Designing a small binder against methylglyoxal synthase

A methionine, with its flexible, greasy side chain, sat among charged and polar neighbours on a helix of the target, methylglyoxal synthase from Clostridia. An 89-residue minibinder was modelled against this surface. Every structure here was computed, and every effect on binding was judged from how a prediction model rated the interface, with nothing measured.

Target sequence: MNVGLVAHDAKKMLMQNLCIAYQDILRKHTLYATATTGKVIEEVTNLSIHKFQVGHFGGMHQIGALIQNNEIDLLIFLQDPDNKQRTQGFYDVLNLCDKHNIPCATNLPTAEALIMALDRGDLDWREMYK

Starting binder: SERLRRIRRRAFRLAIQLDEKFGKYYYYYYYDDFDDEPPKPKPKPDGKAQKALEVNYEARKFLKSLNEGDDEDYDAEIEYLEELVASLQ

The predicted pose of the binder on its target:
């Protein structure tokens, strides 16, 4: 399964804690992350992560392209609800996930629930329709 | 196991509580894909925010020990972490 991992800066430590707790599940899958999110996960885990580039053609454009091509199976996007400058980019990604019926977690409890669903095989229906 | 899952959830709840009160002080200065602006310096944490960062590192160590399944004293350790977070209120 292809799992996207994105965290706003204020949530990167929560993303680190999540990935530490579930690294045995996550390592069974193909992981994609924005450059800085992927870097901070690799600082505290031994996960292999496909990191996107930073800059004006940066990782949100690249993960958005994977979402539009229906190549992401689960998105974990830990957003900062107090970051008004990043609210529109977050909602744009959510709209892409909804267009392709991609499961998306935006907070820690939802991310835990979906990682457990991933490990149970509850998301395997996506492989049937690719 | 079900016991370990419940203990893990308690540790996540502590991470959420720390984030709600102190998350803005953990903001690391990065170029990410949402930020077309130059990085801004983060505010210096006060004494409570610095302690909250230290408690988060202890919670991280605890989460690693749960993955390994070797620490039989999980109840005592999670209760200690819960007391530390409560003291930051």
């Amino acid at each position: 399964m292809n799992v996207g991992l994105v965290a706003h800066d204020a949530k990167k430590m929560l993303m680190q804690n999540l990935c530490i707790a579930y690294q045995d599940i996550l390592r069974k899958h193909t992981l994609y992350a924005t450059a800085t999110t992927g870097k901070v996960i690799e600082e505290v885990t031994n996960l292999s992560i496909h990191k996107f580039q930073v800059g004006h053609f940066g990782g949100m454009h690249q993960i958005g392209a994977l979402i539009q091509n229906n190549e992401i199976d689960l998105l974990i996007f830990l957003q900062d609800p107090d970051n008004k400058q990043r609210t529109q980019g977050f909602y744009d990604v959510l709209n892409l996930c909804d267009k392709h019926n991609i499961p998306c977690a935006t907070n820690l409890p939802t991310a835990e629930a979906l990682i457990m669903a991933l490990d149970r095989g509850d998301l395997d229906w996506r492989e049937m329709y690719k | 196991s079900e016991r370990l899952r419940r203990i893990r959830r308690r540790a996540f709840r502590l991470a959420i509580q720390l984030d709600e009160k102190f998350g803005k002080y953990y903001y690391y200065y990065y170029y990410d894909d949402f930020d077309d602006e130059p990085p801004k310096p983060k505010p210096k944490p006060d004494g409570k925010a610095q302690k909250a960062l230290e408690v988060n590192y202890e919670a991280r160590k605890f989460l690693k020990s749960l993955n390994e399944g070797d620490d039989e004293d999980y109840d005592a350790e999670i209760e200690y972490l819960e007391e530390l977070v409560a003291s930051l209120q």

The binder's first helix lay against the target's Leu14, Tyr22 and Leu108, its second against Met13, Asn17 and Ile20, and the loop between them reached Asp9 and Arg86. In each round a script made swaps in the reference, the best binder so far.

Round 1 paired R5L with D35N, and predicted binding was essentially unchanged, so neither was kept. Leu5, on the first helix, settled against the target's Met116, while Asn35, in the loop, gave up a salt bridge to the target's Arg86. Either both effects were small or they cancelled.

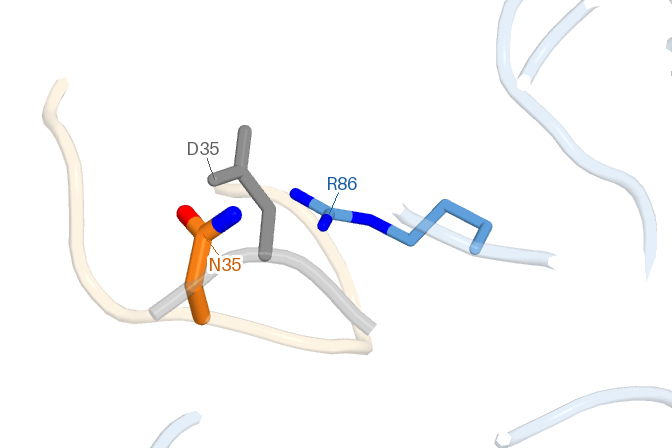
D35N beside Arg86, with the old side chain gray, the new one orange and target residues blue. The close-ups each come from a single predicted structure, whose polar contacts are dashed; the text goes by what most predictions agree on, which may be fewer bonds.

Round 2 tried R60L on the second helix, and predicted binding was weaker. Arg60 had hydrogen-bonded to the target's Gln16 and Asn17 while lying against Ile20 and Val44. Leucine cannot make those side-chain bonds, a plausible cause, though the variant could not be placed reliably.

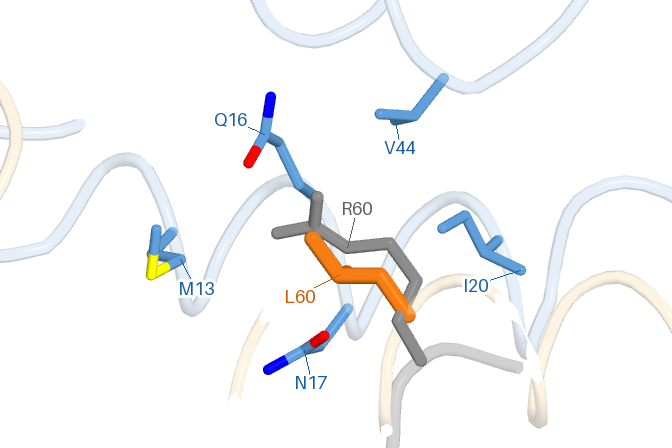
R60L with the target's Met13, Gln16, Asn17, Ile20 and Val44.

With Y27A in round 3, predicted binding became stronger. Tyr27, on the first helix, had hydrogen-bonded to the target's Asp9, whereas alanine simply nestled against Asp9 and Ala10. The binder's Tyr30 gained contact with the target's Met13 and Gln16, suggesting that removing the ring let the nearby loop settle. This became the reference.

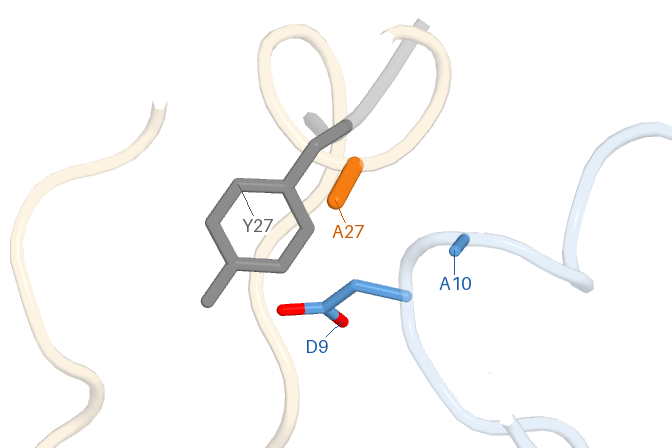
Y27A beside the target's Asp9 and Ala10.

Round 4 combined D32Q, R60T and N67Y, for much weaker predicted binding. On the target, Asp32 had formed a salt bridge with Arg86, Arg60 had bonded to Gln16, and Asn67 to the backbone of Ile20. The swaps removed charges and changed the reach of polar groups, but with no trustworthy pose the blame could not be divided.

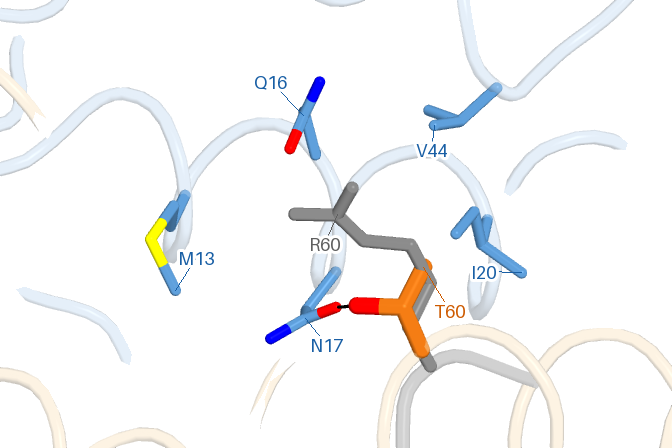
R60T with the target's Met13, Gln16, Asn17, Ile20 and Val44.

F12L, D36G and R60Q came together in round 5 and made predicted binding much stronger. On the first helix, Leu12 kept the phenylalanine's contacts with the target's Ala21, Tyr22 and Leu108, trading Leu18 and Glu112 for Asn17. Gln60 hydrogen-bonded to both Gln16 and Asn17, where the reference's arginine reached only Gln16. Amides pair well because each can donate and accept. Gly36, in the loop, only grazed the target. All three entered the reference, their separate shares unknown.

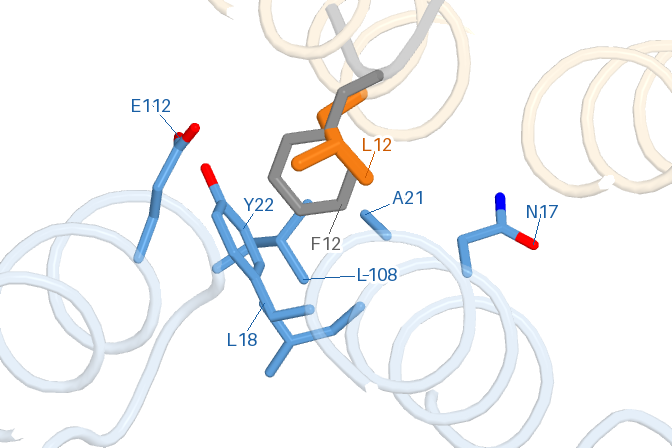
F12L among the target's Asn17, Leu18, Ala21, Tyr22, Leu108 and Glu112.

Round 6 brought L12F and Y30F, and predicted binding weakened. The restored Phe12 lost leucine's contacts with the target's Asn17 and Leu108, and Phe30, in the loop, no longer touched Asp9. Leucine may have fitted its hollow better than a rigid ring, but the paired swaps left that unproven.

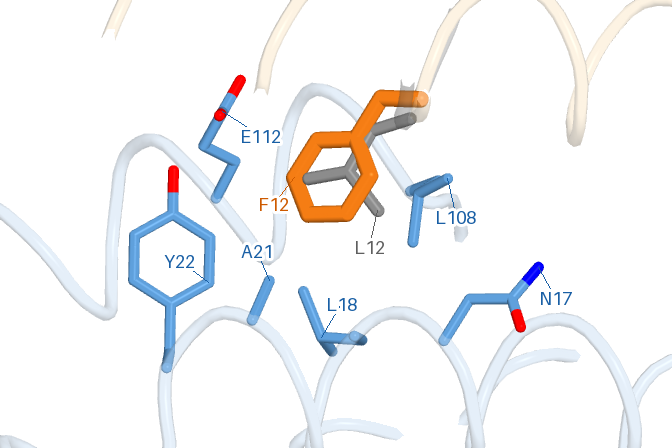
L12F among the target's Asn17, Leu18, Ala21, Tyr22, Leu108 and Glu112.

P38D, in round 7, left predicted binding about level. Pro38 in the loop had made a backbone hydrogen bond to the target's Gln85, and aspartate found no lasting partner. That bond appeared dispensable, and the reference stood.

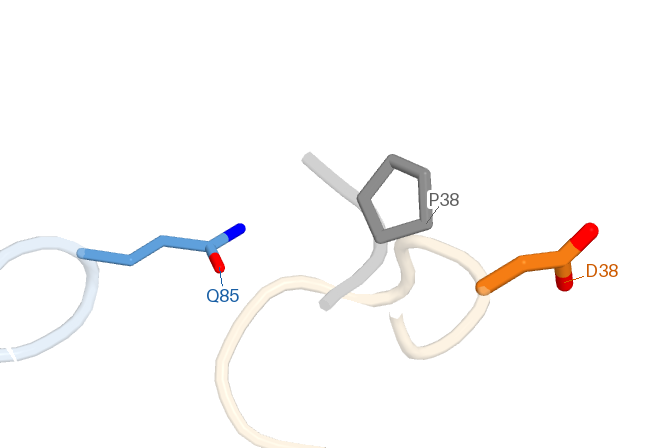
P38D near the target's Gln85.

In round 8, L12Q, K24R and Y31W gave far weaker predicted binding. Gln12 lost the target's Asn17 and Tyr22 and put a polar amide against Ala21 and Leu108. Arg24, like the lysine before it, only brushed the target's Ala10, and Trp31 kept a backbone bond to Thr36 while adding contact with Val54. Polarity in a greasy hollow was the likeliest cause, though it was not isolated.

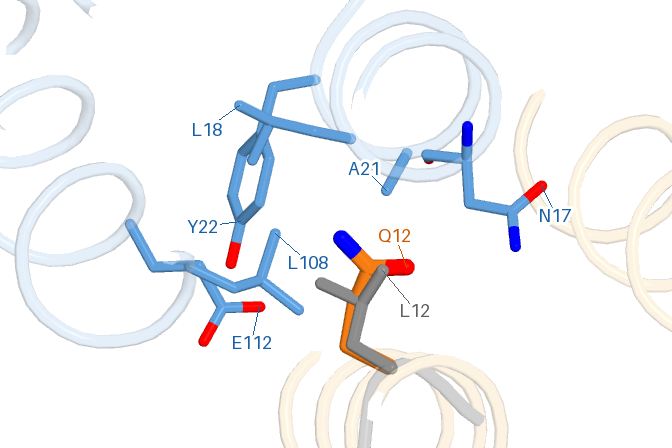
L12Q among the target's Asn17, Leu18, Ala21, Tyr22, Leu108 and Glu112.

Round 9 introduced I16R and N56I, and predicted binding fell sharply. Ile16, on the first helix, had rested on the target's Leu108 and Pro109, which arginine hardly reached. Ile56, on the second, still touched the target's Met13 but lost asparagine's hydrogen bond to Asn17. Both looked mismatched, one bringing charge to a nonpolar patch and the other depriving an amide of its partner.

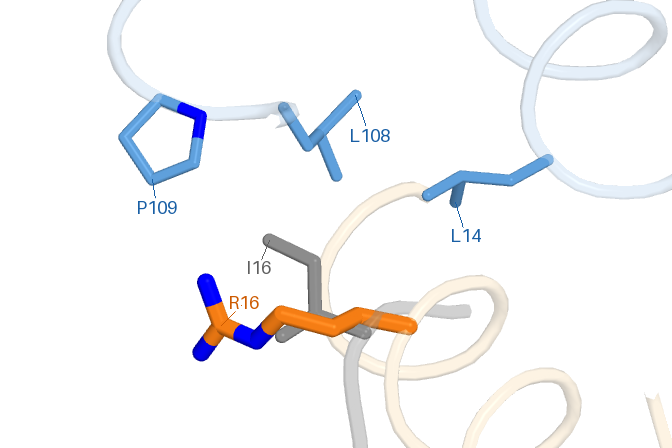
I16R near the target's Leu14, Leu108 and Pro109.

Y26I and L81I made no real difference to predicted binding in round 10 and were dropped. Ile26 lost most of the tyrosine's contact with the target's Met13, and position 81, on the third helix, stayed clear of the interface. The pose shifted, and a new salt bridge from the binder's Lys24 to the target's Asp82 may have offset losses in the loop.

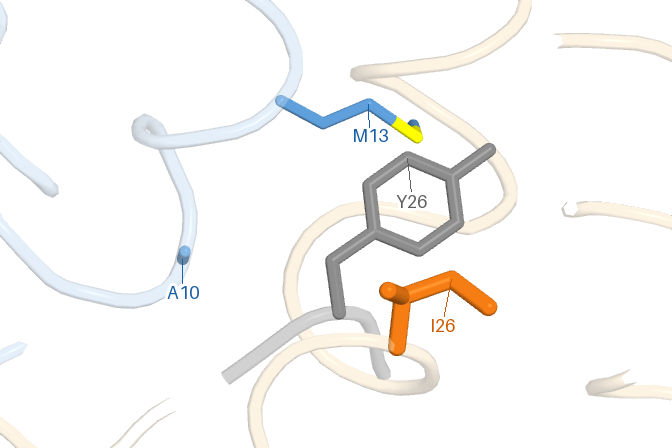
Y26I near the target's Ala10 and Met13.

Round 11 tested D32N alone, and predicted binding came out weaker. Asn32 kept a backbone bond to the target's Asp9 and relieved the like-charge pairing with it, but lost the salt bridge to Arg86. The binder's Asp33 also lost bonds to the target's backbone, and its Lys42 lost a salt bridge to Asp9. Since the Arg86 bridge had vanished harmlessly in round 10, the wider disturbance of the loop probably mattered.

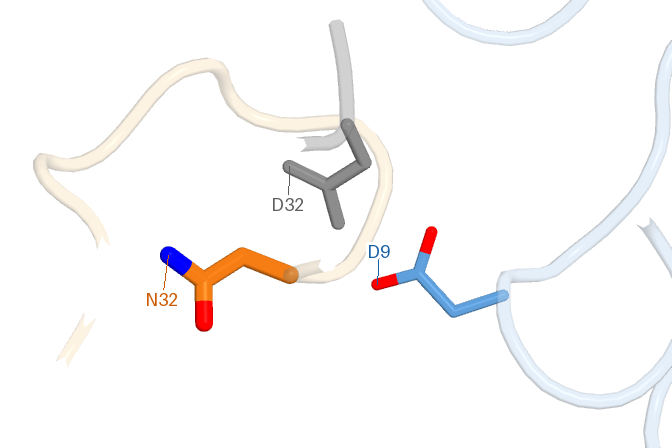
D32N beside the target's Asp9, with the old binder laid onto the new pose.

Round 12 joined Y30F to Y31D, and stronger predicted binding followed. Phe30 kept the tyrosine's contacts with the target's Asp9, Lys12 and Val40 and added Met13. Asp31 bonded through its backbone to the target's Lys12, where tyrosine had bonded to Thr36, and the binder's Asp33 gained a salt bridge to Lys12 and a hydrogen bond to Thr37. A more acidic loop plausibly suited that lysine. Both swaps entered the reference. Y30F had also been in the weaker pair of round 6, so its effect could not be read apart from its companions.

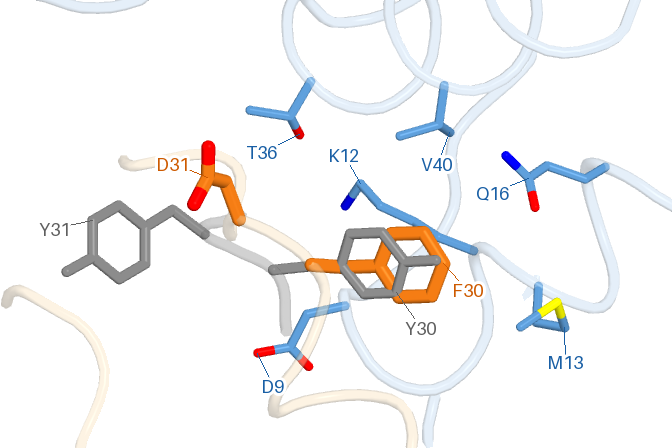
Y30F and Y31D with the target's Asp9, Lys12, Met13, Gln16, Thr36 and Val40.

After D19E, A59I and E79R in round 13, predicted binding held steady, and the reference stayed. Glu19, on the first helix, preserved aspartate's salt bridge to the target's Lys11 and its contact with Leu14, so either acid seemed to serve. The other two positions made no persistent contact.

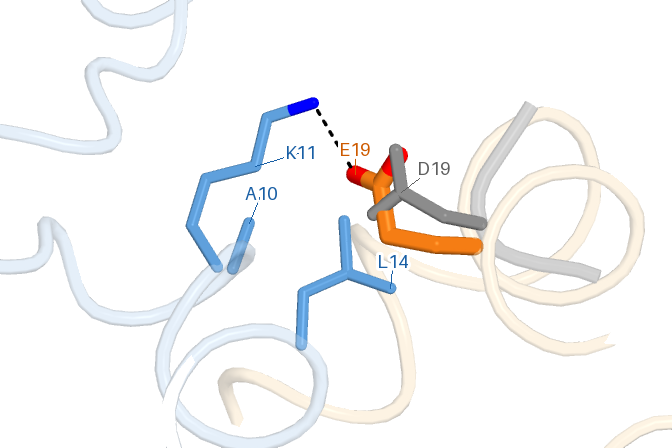
D19E with the target's Ala10, Lys11 and Leu14.

Round 14 combined D19E with Q60K and yielded weaker predicted binding. Glu19 again kept its contacts, pointing suspicion at Lys60, which still bonded to the target's Gln16 but lost Asn17. Lysine's tip can only donate hydrogen bonds, and it apparently bridged these two amides less well than glutamine.

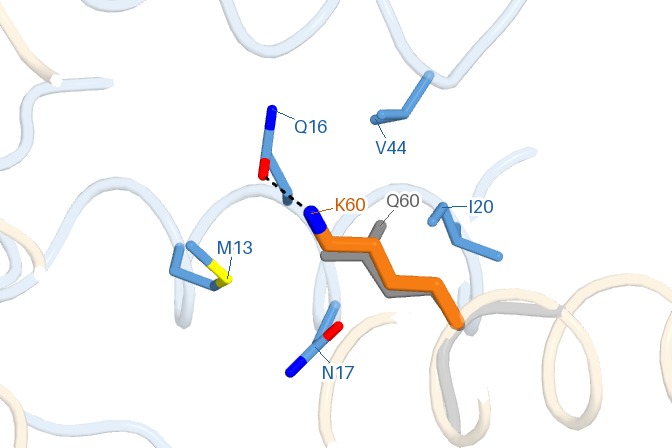
Q60K with the target's Met13, Gln16, Asn17, Ile20 and Val44.

G23Y, in round 15, scarcely moved predicted binding and was not retained. Glycine on the first helix had only skimmed the target's Ala10, while tyrosine lay against Lys11, Asp80 and Pro81 and hydrogen-bonded to Asp82. The contacts did not explain why this brought no gain.

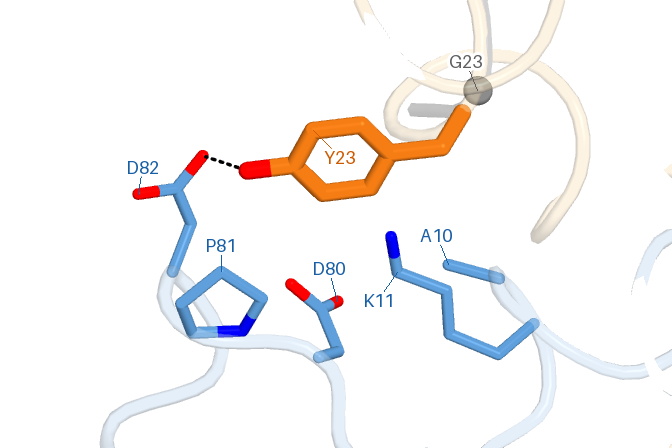
G23Y with the target's Ala10, Lys11, Asp80, Pro81 and Asp82.

Round 16 tried K64H and E77A, with predicted binding much as before, so both were set aside. His64, on the second helix, still touched the target's Ile20 and replaced lysine's packing against Val44 with a hydrogen bond to its backbone, seemingly an even trade. Position 77 lay off the interface.

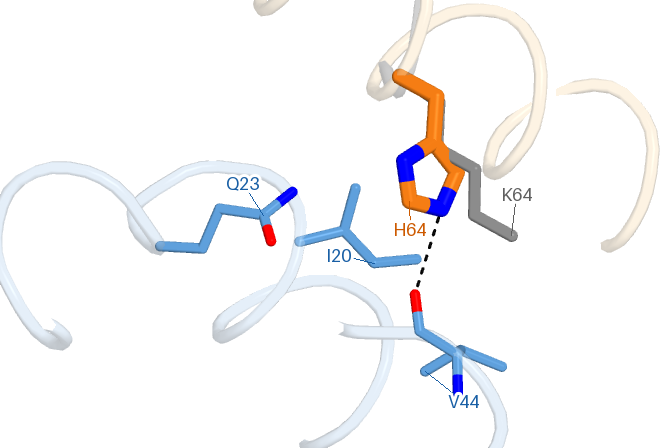
K64H near the target's Ile20, Gln23 and Val44.

For K48T and E68R in round 17, predicted binding showed no clear change. Neither of these second-helix positions held on to the target before or after, and the reference was kept.

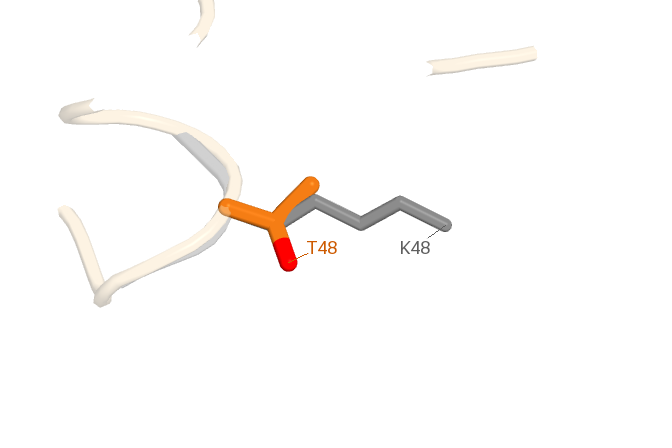
K48T, with no target residue close enough to be drawn.

The best design overall was the reference from round 12, carrying F12L, Y27A, Y30F, Y31D, D36G and R60Q. Its interface was modelled with confidence, and its predicted binding was far stronger than at the start.

Final binder: SERLRRIRRRALRLAIQLDEKFGKYYAYYFDDDFDGEPPKPKPKPDGKAQKALEVNYEAQKFLKSLNEGDDEDYDAEIEYLEELVASLQ

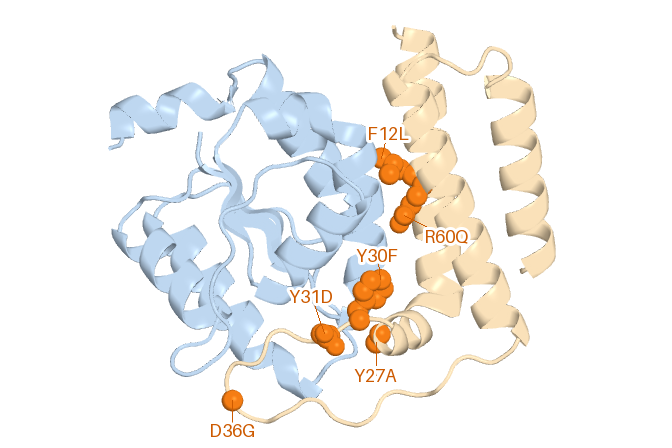
The final complex, with the target pale blue, the binder pale orange and side chains that differ from the start as orange spheres.

On the binder's first helix, the predictions favored leucine at 12 and isoleucine at 16 against the target's nonpolar patch around Ala21, Tyr22, Leu108 and Pro109. They accepted either acid at 19 opposite Lys11, and preferred a small side chain at 27 beside Asp9 and Ala10. In the loop they favored an aromatic ring at 30 near the target's Met13 and Val40, followed by aspartates at 31 to 33 near its Lys12, Thr36 and Arg86. On the second helix they favored asparagine at 56 and glutamine at 60, partnering the target's Asn17 and Gln16.

The choices to avoid, by these predictions, were polar or charged side chains at 12 and 16, loss of the acid at 32, isoleucine at 56, and leucine, threonine or lysine at 60, although several were tested only alongside other swaps. Extra contacts at the rim and changes away from the interface brought no predicted gain.